Sequence variants of a minibinder against FlgB

The target is the bacterial flagellar basal body rod protein FlgB.

Target sequence: MQIVDLIGRALSIRAFYHKVVSGNIANAQTPGYREKEIDFRRELDRRTGTEAGLAPSGDAGYTVTENPGHDGLARLDGNTVNLEDQTVKLTENQLMYQALVQMASKRFAMMKYLIGEGKR

Starting binder sequence: SAKEAIIRILRKQIIAVKDVLKDFGLDHDDDEDDLAGFGDDERRKRLELKSLAKSLIQRLRDKIAAQ

All structures and binding effects described here are computational predictions, not measurements.

The first trial makes Glu48Ala in helix 3 of the binder, where the glutamate rests against target Ile3 and forms a salt bridge with target Arg107. The variant is predicted to bind more loosely than the starting design, which remains the current lead. No reliable pose emerges, but removing a negative charge near Arg107 is a plausible cause.

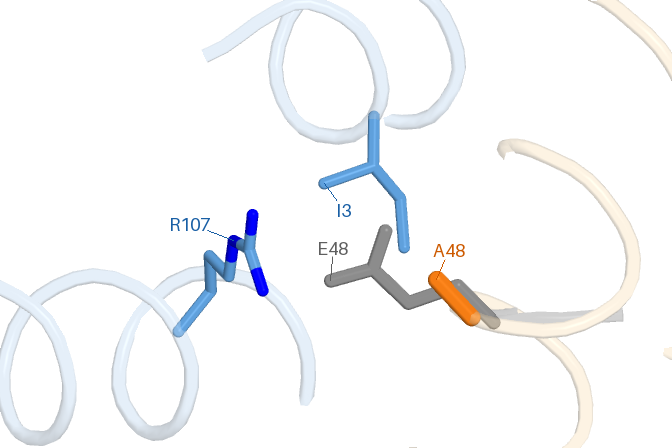
Glu48Ala with target Ile3 and Arg107, showing the old side chain in gray, the new one in orange and target residues in blue. Each close-up shows one of several predicted models, with close polar atoms joined by dashes; some don't hold up in repeat predictions, and the text doesn't count them.

Trial 2 makes Asp34Ala in helix 2, at a residue with no stable target contact. This variant is expected to bind more avidly and becomes the current lead. Ala34 also stays off the target, but binder Glu42 gains a salt bridge with target Arg9, and both it and binder Phe38 now meet target Thr48, while some packing elsewhere is lost. The benefit is probably indirect, perhaps through reduced repulsion within an acidic stretch of the binder.

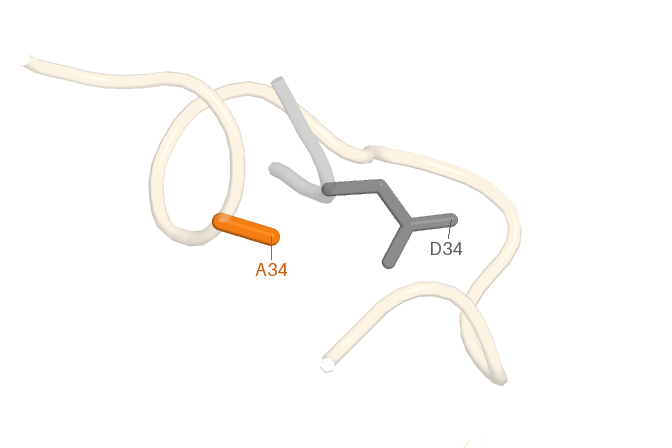
Asp34Ala, with no target residue near enough to draw.

Trial 3 changes the neighboring aspartate, which also lacks a stable target contact, with Asp33Ala. The predicted effect on binding is neutral, and the mutation is not kept. Ala33 remains off the interface, although binder Ala16 regains contact with target Met96. Removing charge from this stretch is apparently not helpful at every position.

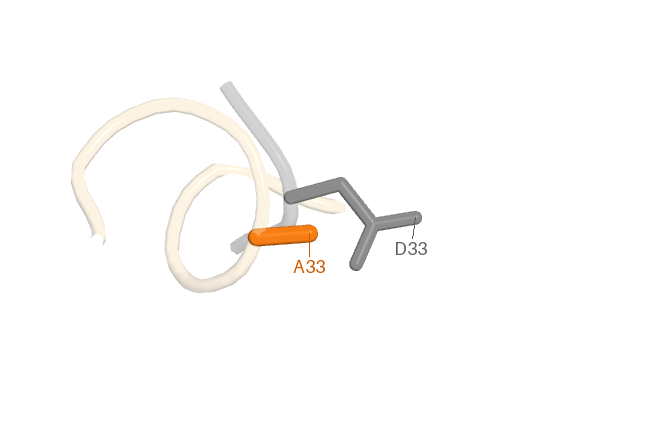
Asp33Ala, with no target residue within drawing range.

Trial 4 makes Leu56Trp in helix 3, where the leucine lies against target Gln102. The computed outcome is no real change in binding, so leucine stays. Trp56 reaches target Gln102 and Lys106, and binder Lys45 pairs with target Asp5, but binder Leu52 loses contact with Lys106. The larger ring may mostly redistribute existing packing.

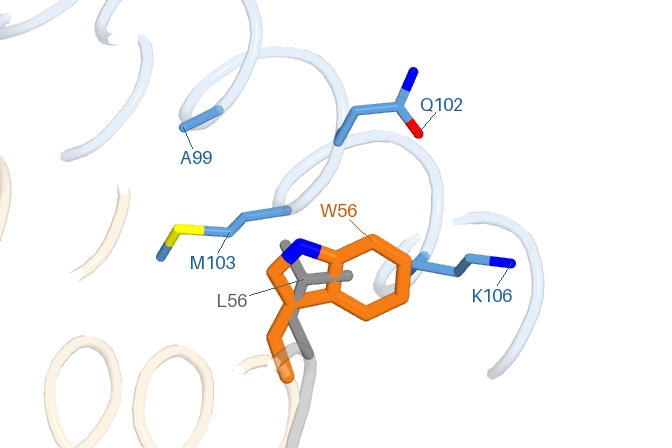
Leu56Trp with target Ala99, Gln102, Met103 and Lys106.

Trial 5 combines Asp19Ser in helix 1 with Arg46Asp in helix 3. Asp19 touches target Met96, while Arg46 sits near target Arg9 and forms a salt bridge with target Asp45. The variant is predicted to bind far more loosely and is dropped. It has no dependable pose. Repulsion between the new aspartate and Asp45 could contribute, but the two mutations cannot be separated.

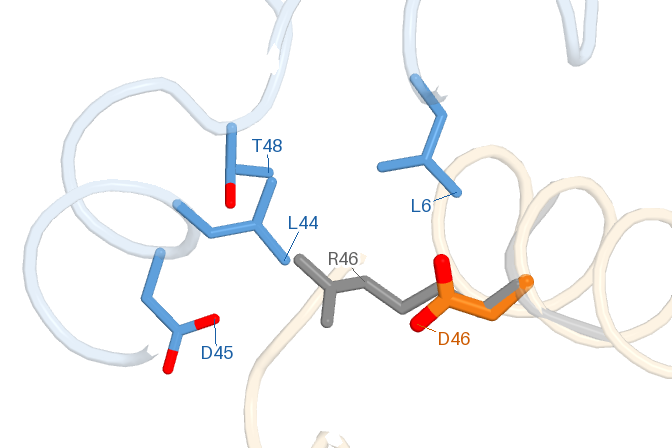
Arg46Asp laid onto the earlier design's pose, with target Leu6, Leu44, Asp45 and Thr48.

Trial 6 makes Arg59Asp in helix 3. The arginine has no persistent contact in the current lead, though it lies near target Lys106 in the starting design. The variant is expected to bind more avidly and becomes the current lead. Asp59 forms a salt bridge with Lys106, and binder Leu52 and Leu56 gain contacts with target Arg107 and Met103, respectively. Offering the lysine an opposite charge probably helps seat this part of the helix.

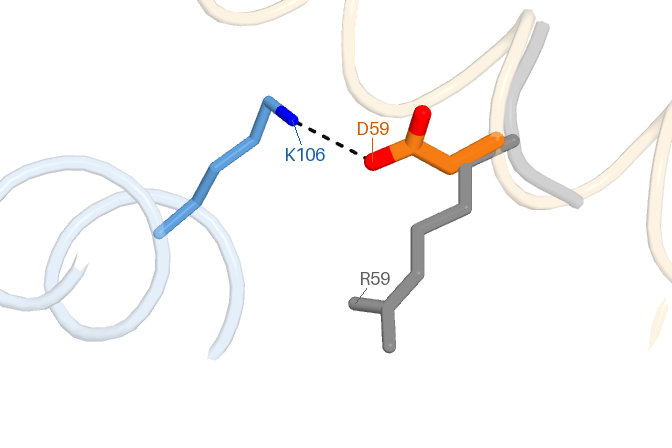
Arg59Asp with target Lys106.

Trial 7 pairs Phe24His with Lys45Ala. Phe24, in helix 1, nestles against target Leu6, Ala10 and Leu44, and Lys45, in helix 3, touches target Gln2. The predicted effect on binding is strongly negative, and the current lead stands. The variant cannot be placed with confidence. A polar histidine may suit that hydrophobic patch poorly, although this trial isolates neither mutation.

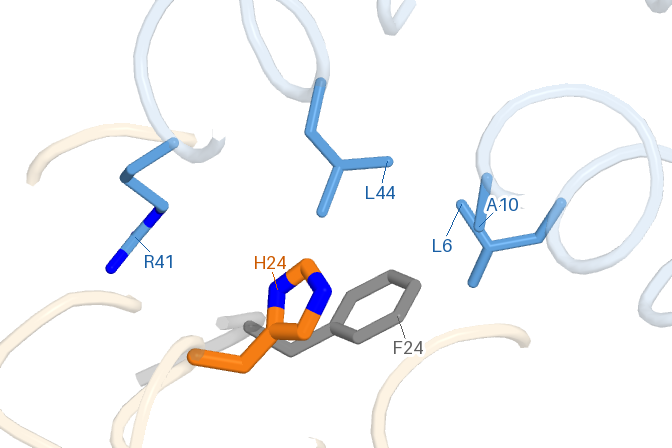
Phe24His laid onto the earlier design's pose, with target Leu6, Ala10, Arg41 and Leu44.

Trial 8 introduces Glu48Trp and Asp59Trp. In the current lead, Glu48 only grazes target Ile3, while Asp59 pairs with target Lys106. The computed outcome is a large loss of binding, and neither mutation is kept. No trustworthy pose is available, but replacing both acids with bulky rings presumably weakens the charge match with target Lys106 and Arg107 and may crowd the interface.

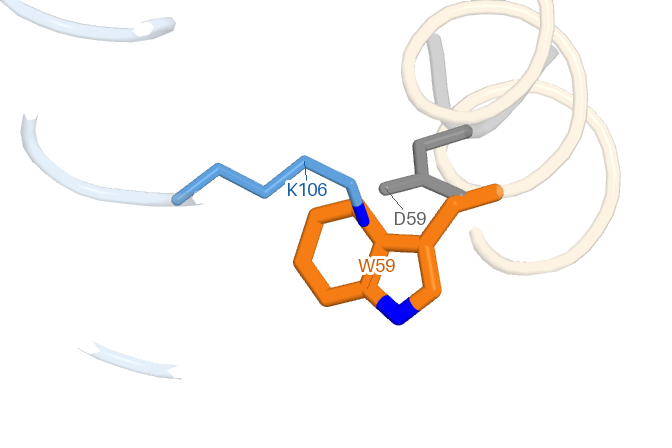
Asp59Trp with target Lys106.

Trial 9 combines Lys45Ala and Leu56Trp. Lys45 contacts target Gln2, and Leu56 now contacts target Gln102, Met103 and Lys106. The variant is predicted to bind much like the current lead, which is retained. Ala45 and binder Glu42 meet target Met1, and Trp56 adds target Ala99, but binder Leu52 and Ala53 lose packing, so the changes may cancel. Tolerance of Lys45Ala here points toward Phe24His as the main liability in trial 7.

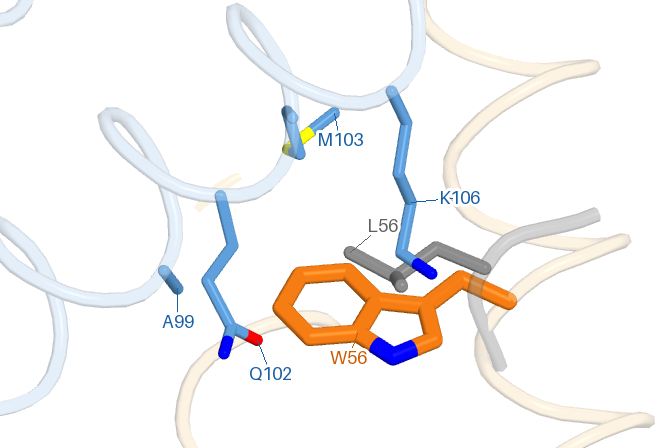
Leu56Trp in the double mutant, with target Ala99, Gln102, Met103 and Lys106.

Trial 10 makes Val20Met and Lys45Tyr. Val20, in helix 1, sits against target Met96 and Leu100, and Lys45 against target Gln2. The variant is expected to bind much less avidly and is set aside. Met20 keeps Leu100 but trades Met96 for target Met103, Tyr45 still touches Gln2, and binder Leu52 loses target Ile3. The longer methionine may disturb a fit suited to valine, though the tyrosine could share responsibility.

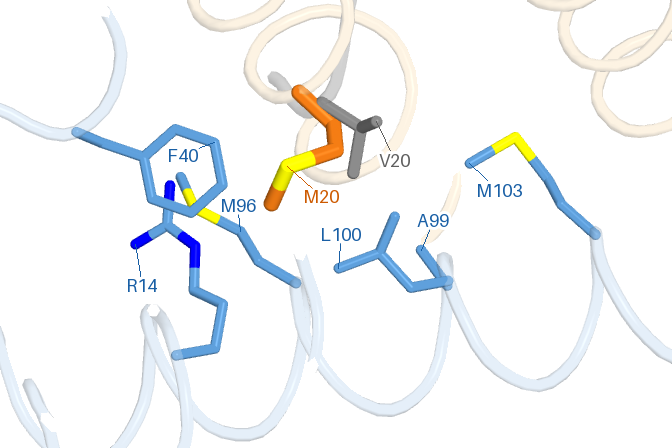
Val20Met with target Arg14, Phe40, Met96, Ala99, Leu100 and Met103.

Trial 11 combines Phe24Trp and Leu52Tyr. Phe24 occupies the patch formed by target Leu6, Ala10 and Leu44, while Leu52, in helix 3, contacts target Ile3, Met103, Lys106 and Arg107. The modelled effect on binding is strongly negative, so both original residues stay. Trp24 loses Ala10 and reaches target Leu100 and Met103, and Tyr52 touches only target Arg107 and Met110. Either larger side chain may fit poorly in the space its predecessor fills.

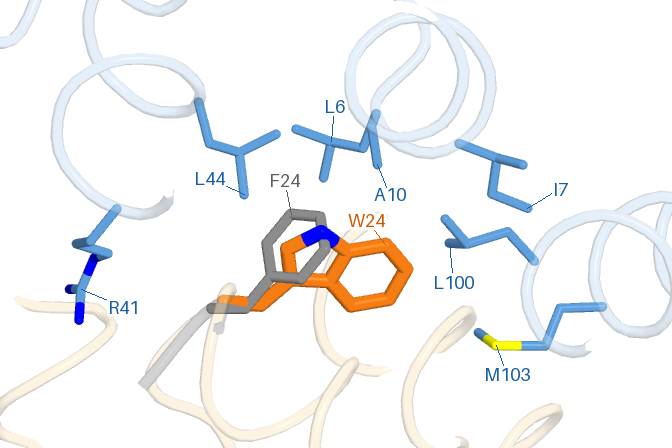
Phe24Trp with target Leu6, Ile7, Ala10, Arg41, Leu44, Leu100 and Met103.

Trial 12 makes Asp19Pro, at the helix 1 residue that touches target Met96. The predicted outcome is a loss of binding, and aspartate is retained. Pro19 still touches Met96, and the packing shifts elsewhere offer no clear explanation. Proline lacks the backbone hydrogen bond donor that a helix uses, so local distortion is a likely cause.

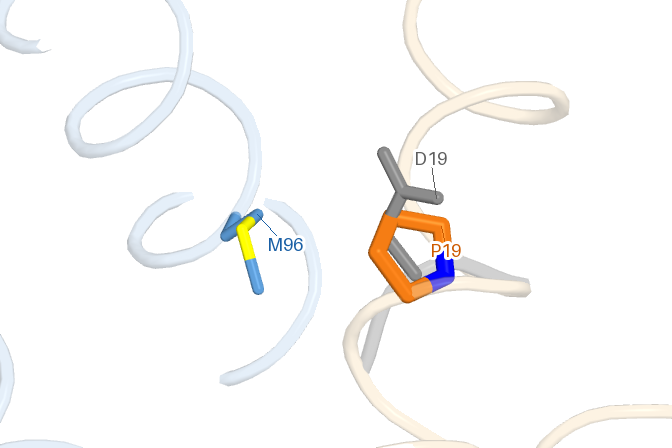
Asp19Pro with target Met96.

Trial 13 pairs Phe24His with Arg46Gln, changing the ring that contacts target Leu6, Ala10 and Leu44 and the arginine that pairs with target Asp45. The variant is predicted to bind far more loosely and is discarded. It adopts a different pose, in which His24 touches target Leu11 and hydrogen bonds to target Tyr97, which Gln46 also contacts. Losing the hydrophobic fit and the salt bridge together may leave too little to hold the original orientation.

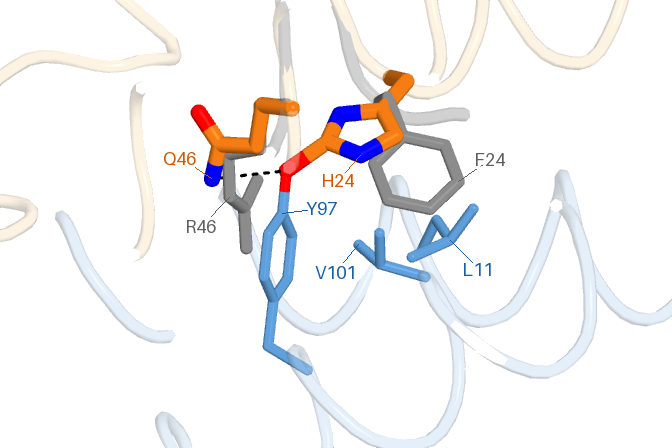
Phe24His and Arg46Gln with target Leu11, Tyr97 and Val101, the old binder laid onto the new pose.

Trial 14 makes Leu52Arg, replacing the leucine that lies among target Ile3, Met103, Lys106 and Arg107. The variant is expected to bind about as well as the current lead and is not adopted. Arg52 keeps contact with Ile3 and Met103 and hydrogen bonds to the Met103 backbone, but brings its charge close to Arg107. Its flexible aliphatic stem may stand in for leucine, with the hydrogen bond offsetting the repulsion.

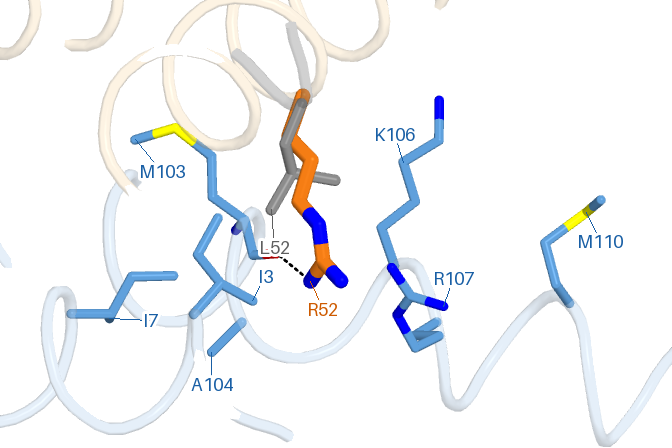
Leu52Arg with target Ile3, Ile7, Met103, Ala104, Lys106, Arg107 and Met110.

Trial 15 combines Ile6Ala and Phe24His in helix 1. Binder Ile6 has no stable target contact, whereas Phe24 contacts target Leu6, Ala10 and Leu44. The predicted effect on binding is negative, and the current lead is unchanged. His24 keeps Leu6 and Leu44 but loses Ala10. Although never tested alone, histidine fares worse with each partner mutation, which suggests that this patch prefers a nonpolar ring.

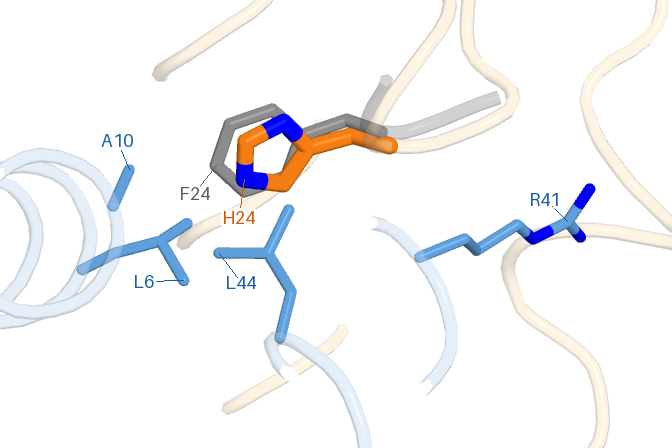
Phe24His with target Leu6, Ala10, Arg41 and Leu44.

Trial 16 makes Glu42Pro and Glu48Ala in helix 3. Glu42 forms a salt bridge with target Arg9 and touches target Thr48, while binder Glu48 only brushes target Ile3. The computed outcome is a loss of binding, so both glutamates stay. Ala48 rests against Ile3, but Pro42 makes no lasting target contact. The missing salt bridge, the constrained proline backbone and Glu48Ala, already unfavorable alone in trial 1, could each contribute.

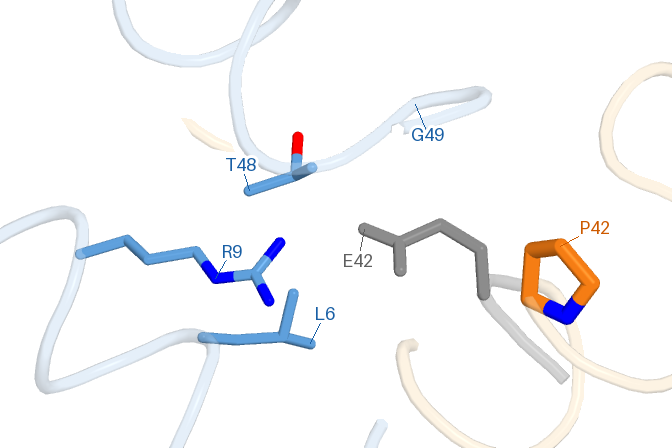
Glu42Pro with target Leu6, Arg9, Thr48 and Gly49.

Trial 17 introduces Asp19Asn and Asp59Glu, at residues that contact target Met96 and Lys106, respectively. The variant is predicted to bind much like the current lead and is not carried forward. Asn19 still touches Met96, and Glu59 preserves the salt bridge. Position 19 therefore seems not to need a charge, while position 59 appears to accept either acid.

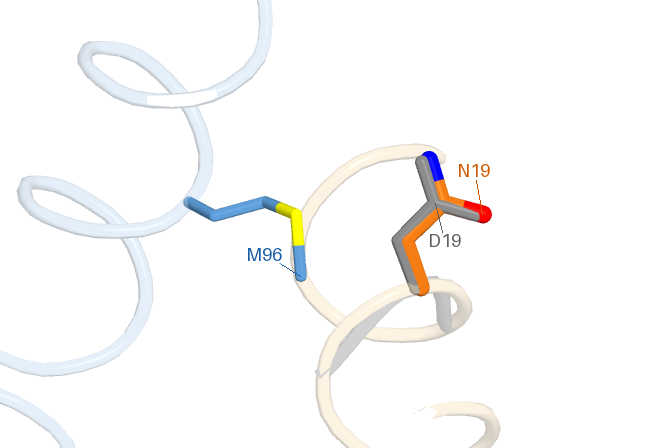
Asp19Asn with target Met96.

Trial 18 combines Ile9Ser and Lys45Ala. Binder Ile9, in helix 1, has no persistent target contact, and Lys45 touches target Gln2. The variant is expected to bind more avidly and becomes the current lead. Ser9 stays off the target, Ala45 and binder Glu42 meet target Met1, and binder Gln13 gains a hydrogen bond to target Gln102. The Met1 contacts also appear in trial 9 without benefit, so a small adjustment of helix 1 may matter, but neither mutation can be credited alone.

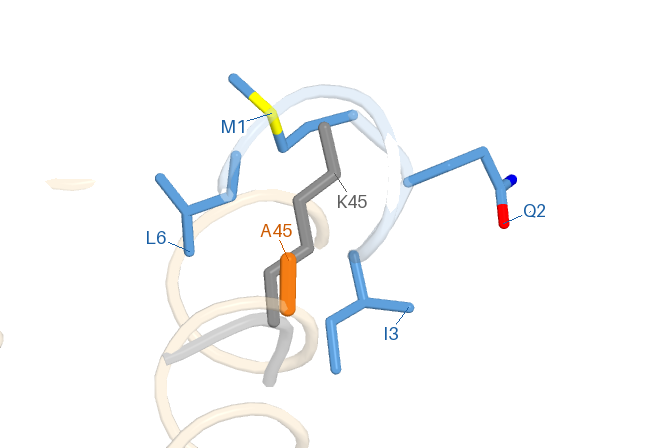
Lys45Ala with target Met1, Gln2, Ile3 and Leu6.

This last variant is the best design overall. It carries Ile9Ser, Asp34Ala, Lys45Ala and Arg59Asp, has a confidently modelled interface, and is predicted to bind far better than the starting design.

Final binder sequence: SAKEAIIRSLRKQIIAVKDVLKDFGLDHDDDEDALAGFGDDERRARLELKSLAKSLIQDLRDKIAAQ

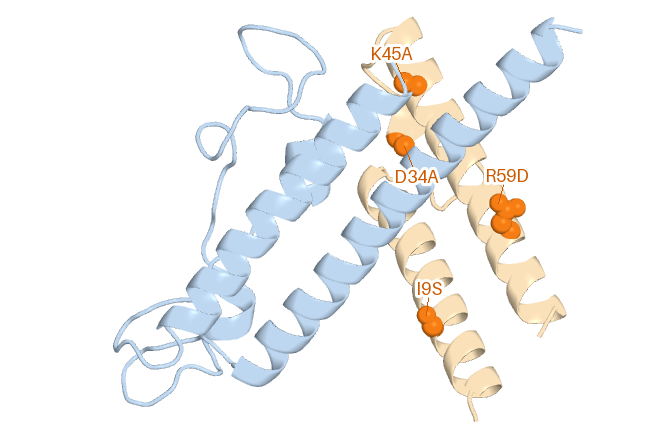
The final complex, with the target in pale blue, the binder in pale orange and side chains that differ from the start as orange spheres.

The predictions favor a binder that covers the hydrophobic surface of FlgB with closely fitting side chains from helices 1 and 3. In helix 1, this means phenylalanine at position 24 against target Leu6, Ala10 and Leu44, and compact Ala16 and Val20 along target Leu95, Met96 and Leu100. In helix 3, binder Leu49, Leu52, Ala53 and Leu56 gather around target Met103. Arginine at 52 and tryptophan at 56 are tolerated without predicted gain.

Around this core, the predictions favor complementary charges, most clearly an acid at binder position 59 facing target Lys106. Binder Asp23, Glu42 and Arg46 pair with target Arg14, Arg9 and Asp45, respectively, though none of these pairs is tested in isolation. Binder Glu48 appears worth keeping despite its slight contact, while position 45 needs no more than alanine. Positions off the interface also matter, as alanine at 34 shows. The changes to avoid are proline at helical positions 19 and 42, histidine or tryptophan at 24, methionine at 20, tyrosine at 52, and removal of the charges at 46, 48 and 59, with the caution that most of these are judged from paired mutations.